Side-chain replacements in a minibinder against a tail fiber assembly protein

The target is a tail fiber assembly protein from the Enterobacter cloacae complex, or possibly one domain of it.

Target sequence: MKSFLDVKITSEVMITEGPYSGKKVIIFSDRNGNDWYEERKEWEAVVMVDPKTNIICAVERDVELLTIAPGMNLYEIKKASIPDNMVLGNYKFIDGCFTAIT

The site consists mostly of strands and loops, with a few helical residues, and mixes hydrophobic side chains with polar and charged ones. The binder is an 88-residue miniprotein.

Starting sequence: GKRKVARKPEPEGPPLVLEVDFDAPKEENLEEMRKFLKEELDLSDEETEEILKEVDRRAEEKAKGGPLLNFALVQQLRKVLKEFYERN

Structure prediction before any mutation:
Amino acid sequence: MKSFLDVKITSEVMITEGPYSGKKVIIFSDRNGNDWYEERKEWEAVVMVDPKTNIICAVERDVELLTIAPGMNLYEIKKASIPDNMVLGNYKFIDGCFTAIT
Amino acid sequence: GKRKVARKPEPEGPPLVLEVDFDAPKEENLEEMRKFLKEELDLSDEETEEILKEVDRRAEEKAKGGPLLNFALVQQLRKVLKEFYERN
Repeated sequence: MKSFLDVKITSEVMITEGPYSGKKVIIFSDRNGNDWYEERKEWEAVVMVDPKTNIICAVERDVELLTIAPGMNLYEIKKASIPDNMVLGNYKFIDGCFTAIT
Repeated sequence: GKRKVARKPEPEGPPLVLEVDFDAPKEENLEEMRKFLKEELDLSDEETEEILKEVDRRAEEKAKGGPLLNFALVQQLRKVLKEFYERN
């Protein structure tokens, strides 16, 4: 199971050339220094999890649509594993599994 | 807690930064989103309010007014924007 743990903002970099000159890019890395924009290229889908509670804060079938947040854990998932009736706040992600909160 | 969130822009745009306080009332985060849409994406007032209305509606549906509402707002913004640009 691919993971991207303890998301951190590594740097803010100014674009210096082209039509977006003057705009900032936020670089995200995990605890091992891996770059999110490179790691996500091979991921099928993603779940973003609050490590303090294991509550699922986001699920995206297209990883490029994930709005990543610092302090979260990200896990690669298979699209088929996503519950059809998922509501944010009603599931935890424990040991690679979606676990409904009852 | 305040957190900077970022996502890759639409195919034609840069990565953009949106500052969201996940513990704040949703109206404060909607105002930050309004500024983002107008200032970074150069959308009109009318386009901006159309997008925010749909984002709010979808986020309330996804989070059922619960404690993850601000996370839902952030995730729905990206999706509504994608649909908006595909329509135009």

All structures and effects on binding are a prediction model's estimates, presumably sensible but never measured. Each variant is made from, and compared with, the best design so far, called the parent.

1. F to S at position 71, in binder helix 3, ranks lower than the starting design. A large aromatic side chain gives way to a small polar one, but neither design is placed reliably on the target, so contacts cannot explain the result.

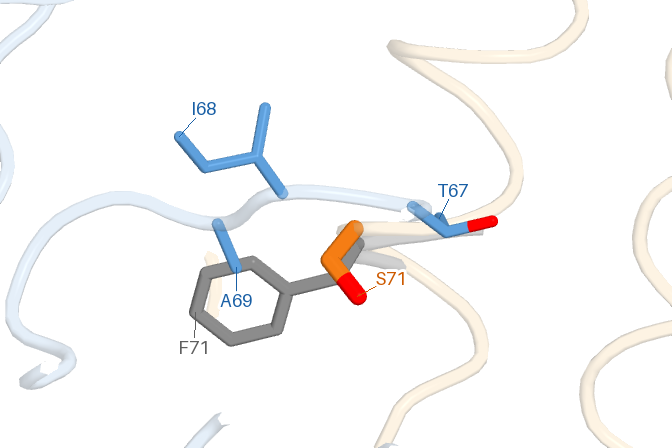
F to S at position 71 near target T67, I68 and A69, with the old binder laid onto the new pose, the old side chain gray, the new one orange and target residues blue. In every panel, a dashed line is a polar contact in that particular model; the description keeps to bonds found in a majority of the models.

2. V to Q at position 17 in strand 2, together with K to M at position 79 in helix 3, comes out behind in the prediction. One replacement adds polarity and the other removes a charge. The pose remains uncertain, and their effects cannot be separated.

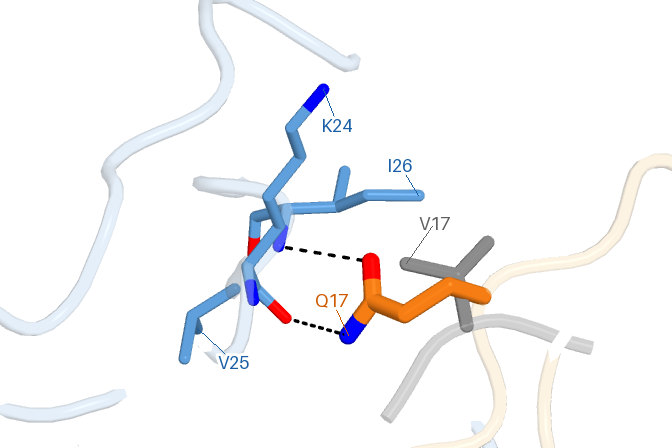
V to Q at position 17, with target K24, V25 and I26.

3. Q to G at position 75, in helix 3, is predicted to bind worse. Glycine removes the amide side chain and tends to weaken helices, although there is no dependable pose against which to check either explanation. The starting design remains the parent.

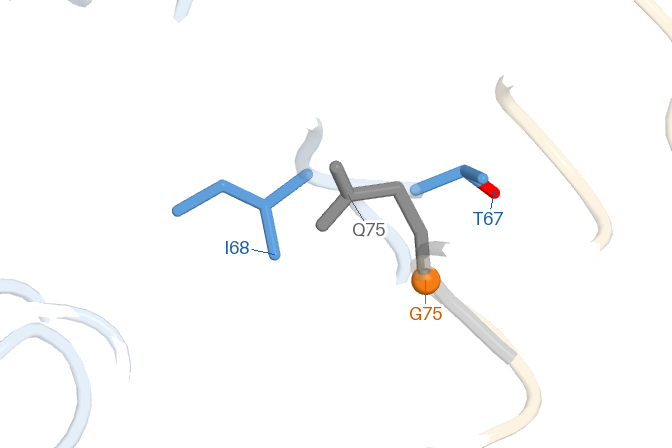
Q to G at position 75 near target T67 and I68, with the old binder laid onto the new pose.

4. With K to P at position 8, in the loop after strand 1, the modelled interface improves. The binder now adopts a defined pose, with P8 resting against target R40. Proline restricts the backbone and may help by stiffening the loop. This variant becomes the parent.

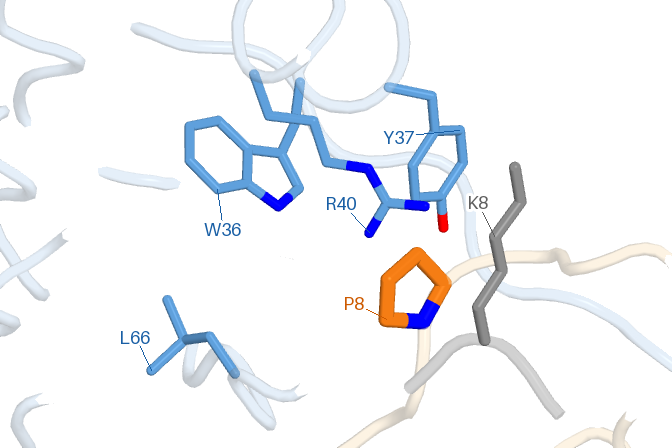
K to P at position 8, with target W36, Y37, R40 and L66.

5. A to I at position 72, in helix 3, is predicted to destabilize the complex severely. The alanine only grazes target L88, and with isoleucine the defined pose is lost. There may be too little room here for a bulky, branched side chain.

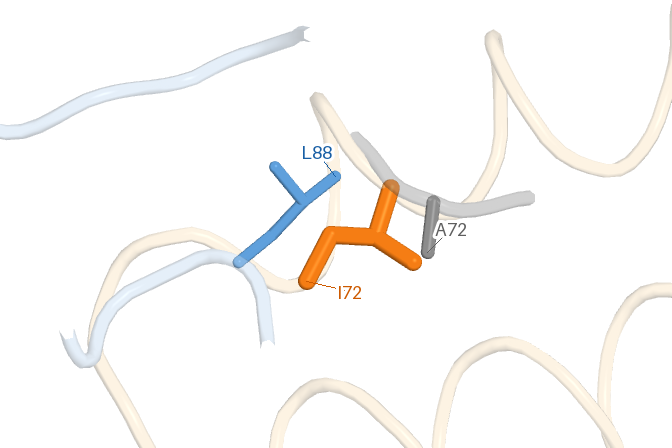
A to I at position 72, with target L88.

6. R to Y at position 7 in strand 1, combined with Q to L at position 75, ranks lower. In the parent, R7 merely brushes target Y37, while Q75 lies against target A58 and T67 and hydrogen-bonds to the T67 backbone. The variant has no reliable placement. Leucine cannot make that bond, which is a plausible cause, but the tyrosine may also contribute.

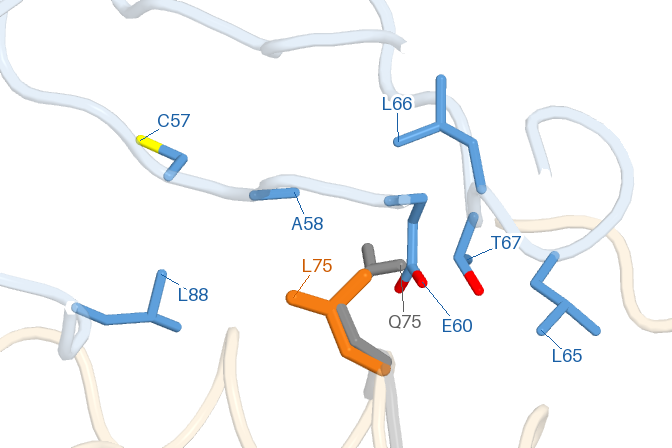
Q to L at position 75, with target C57, A58, E60, L65, L66, T67 and L88.

7. Q to N at position 75 comes out behind in the prediction. The glutamine's contacts with target A58 and T67 give way to an uncertain pose. Asparagine keeps the amide but is one methylene shorter, so reach may matter in this parent.

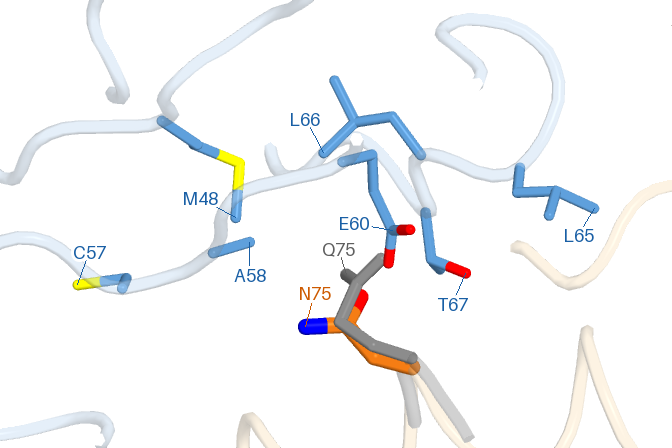
Q to N at position 75, with target M48, C57, A58, E60, L65, L66 and T67.

8. The modelled interface deteriorates sharply with F to I at position 71. The parent's ring sits on a hydrophobic, sulfur-rich patch of target M48, C57 and M72, whereas the variant does not settle on the target. Since isoleucine is also hydrophobic, the ring's size and flat shape probably matter, in keeping with the earlier result for serine.

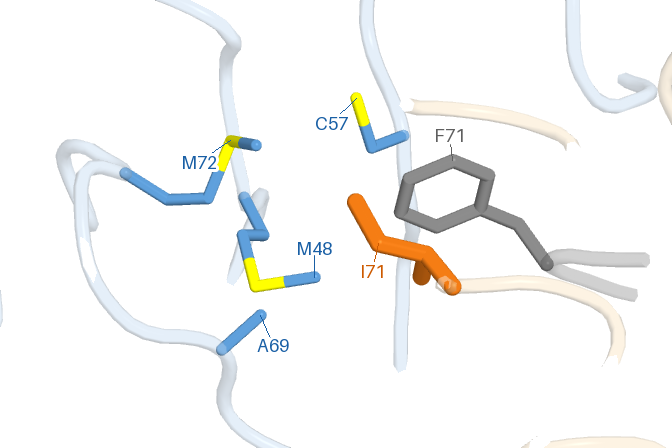
F to I at position 71, with target M48, C57, A69 and M72.

9. Q to I at position 75 is predicted to bind far worse. The pose again becomes undefined. Isoleucine cannot reproduce the glutamine's hydrogen bond to the target T67 backbone, and its branching close to the main chain may fit poorly in this helix.

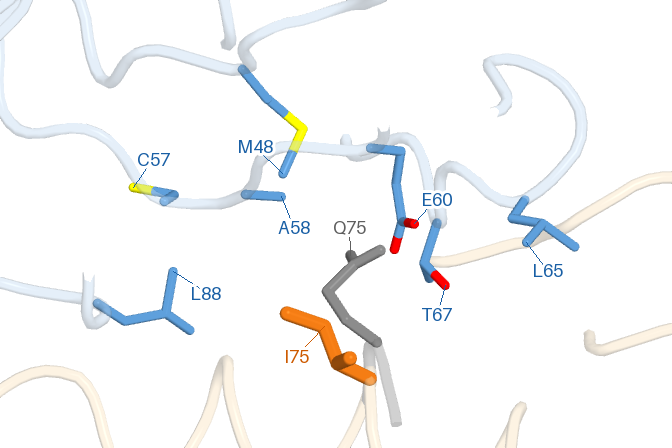
Q to I at position 75, with target M48, C57, A58, E60, L65, T67 and L88.

10. L to I at position 69, in helix 3, comes out ahead in the prediction. Neither side chain touches the target consistently, so contacts do not explain the gain; an effect on the binder's own packing is possible. The new parent carries P8 and I69.

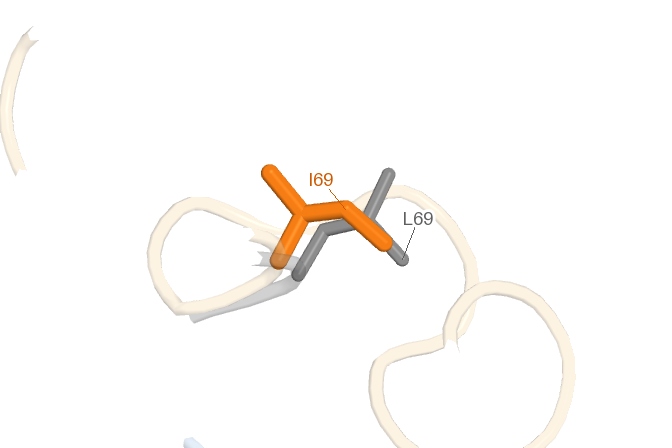
L to I at position 69, with no target residue close enough to be drawn.

11. V to G at position 17 ranks lower. Valine packs against target I26, which glycine hardly reaches. The loss of hydrophobic contact and a more flexible strand could both contribute.

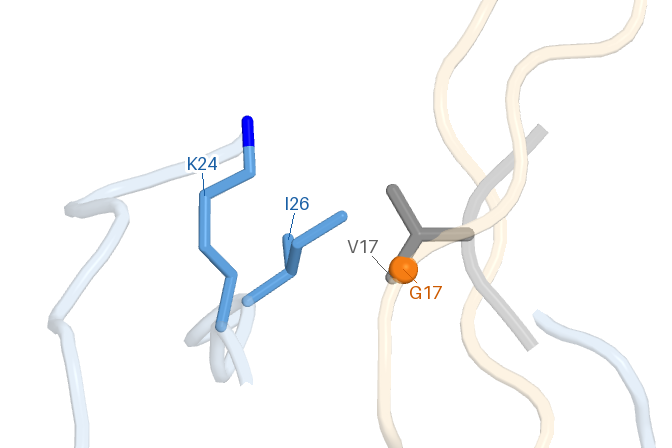
V to G at position 17, with target K24 and I26.

12. P to R at position 15, in strand 2, is predicted to destabilize the complex. Proline lies against target Y20 and K23. Arginine instead meets target V25 and Y37 and hydrogen-bonds to Y37, while binder P14 gains contact with target I15. These additions apparently do not make up for the proline's packing or rigidity, and the parent is kept.

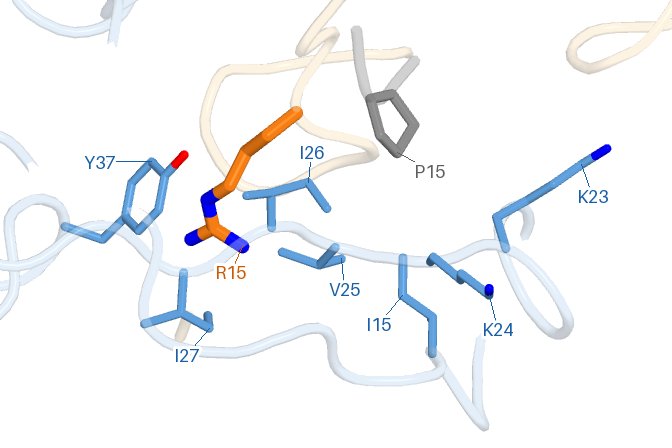
P to R at position 15, with target I15, K23, K24, V25, I26, I27 and Y37.

13. R to I at position 7, together with F to Y at loop position 22, is predicted to bind far better. R7 has no persistent target contact in the parent, whereas I7 packs against target T67, whose methyl group suits a nonpolar neighbor. Either ring at position 22 rests on target A69. The pose also shifts: binder R3 meets target P70, and target Y20 gains packing from binder P9 and a hydrogen bond from binder E10. The new contacts cluster around position 7 in the binder chain, but neither replacement is tested alone, so the gain belongs to the pair. Both are carried forward.

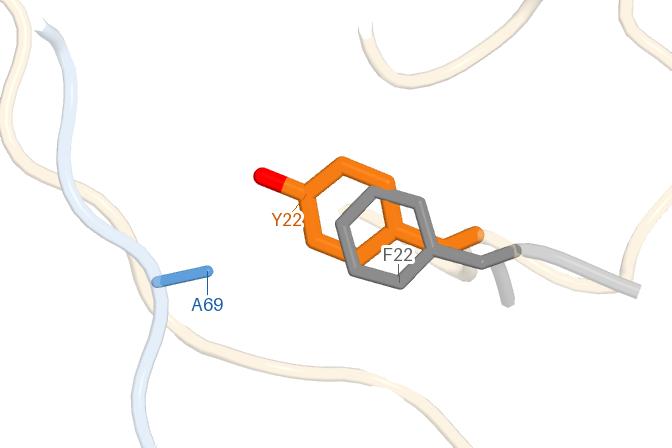
F to Y at position 22, with target A69.

14. Q to N at position 75, repeated on the new parent, ranks about the same. Glutamine now packs against target A58, L66 and T67 and hydrogen-bonds to E60 and the backbones of L65 and T67. Asparagine retains only the bond to the T67 backbone. That bond may be the one that matters most, and the broader interface may now tolerate a shortening that the earlier parent does not. The parent keeps Q75.

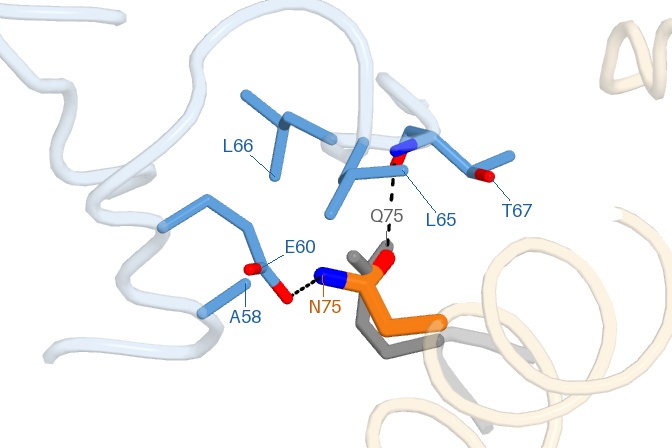
Q to N at position 75, with target A58, E60, L65, L66 and T67.

15. V to M at position 5 in strand 1, with K to S at loop position 64, comes out far behind in the prediction. Methionine loses the valine's packing against target T67, and serine scarcely reaches target V87, on which the lysine rests. Binder I7 also leaves T67, and binder Q75 loses its hydrogen bonds to target E60 and the L65 backbone. A new bond from binder R78 to the target E64 backbone does not appear to compensate. Either replacement, or both, could be responsible.

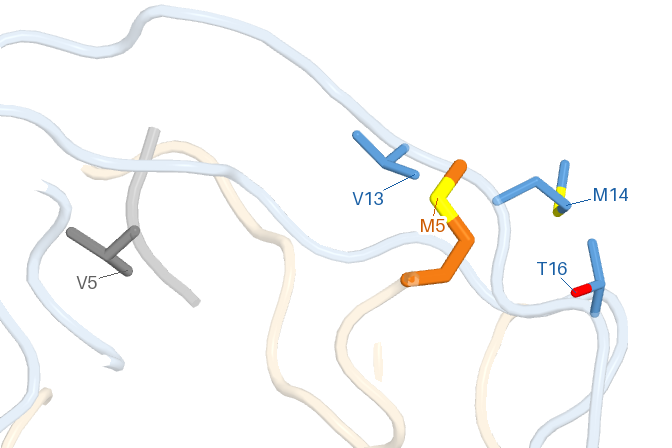
V to M at position 5 near target V13, M14 and T16, with the old binder laid onto the new pose.

16. With P to F at position 15, the modelled interface deteriorates. In the current pose, proline touches target V25 and Y37, while phenylalanine keeps only Y37. Together with the arginine result, this suggests that a compact, rigid residue suits the position better than a large one.

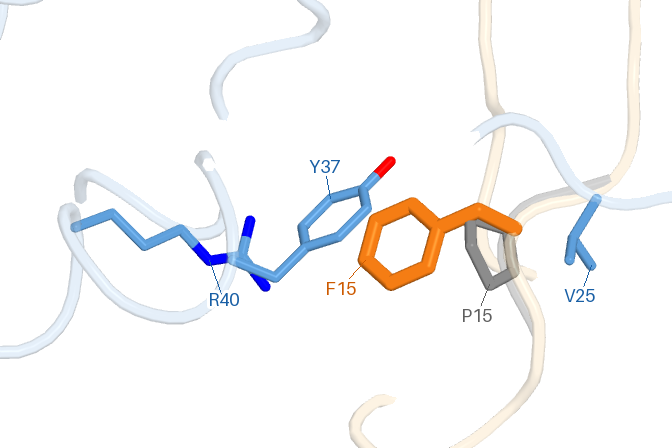
P to F at position 15, with target V25, Y37 and R40.

The best design overall is variant 13, which carries R to I at position 7, K to P at position 8, F to Y at position 22 and L to I at position 69. It ranks far higher than the start, and its interface is predicted with confidence.

Final sequence: GKRKVAIPPEPEGPPLVLEVDYDAPKEENLEEMRKFLKEELDLSDEETEEILKEVDRRAEEKAKGGPLINFALVQQLRKVLKEFYERN

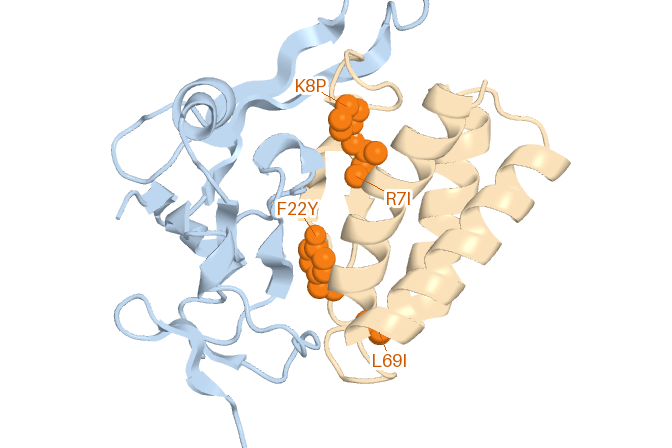
The final complex, with the target pale blue, the binder pale orange and the side chains that differ from the start as orange spheres.

Against this target, the predictions favor a helix 3 that presents an aromatic ring at binder position 71 to target M48, C57 and M72. Beside it they favor a small residue at 72 and an amide at 75 that can hydrogen-bond to the target T67 backbone. Glutamine is the safer amide, since asparagine matches it only in the later pose. Along the binder's strands, they favor compact nonpolar side chains: V5 and I7 on target T67, P15 on target V25 and Y37, and V17 along target K24 to I26. The support for V5 comes paired with K64, and that for I7 with Y22.

Proline at binder position 8 and isoleucine at 69 are each favored without a target contact in the final model, perhaps because they shape the binder. Modelled salt bridges join binder K4, E40 and K79 to target E12, K23 and E60, respectively, though none is tested alone. The predictions argue against serine or isoleucine at 71, isoleucine at 72, glycine or aliphatic side chains at 75, glycine at 17 and large side chains at 15.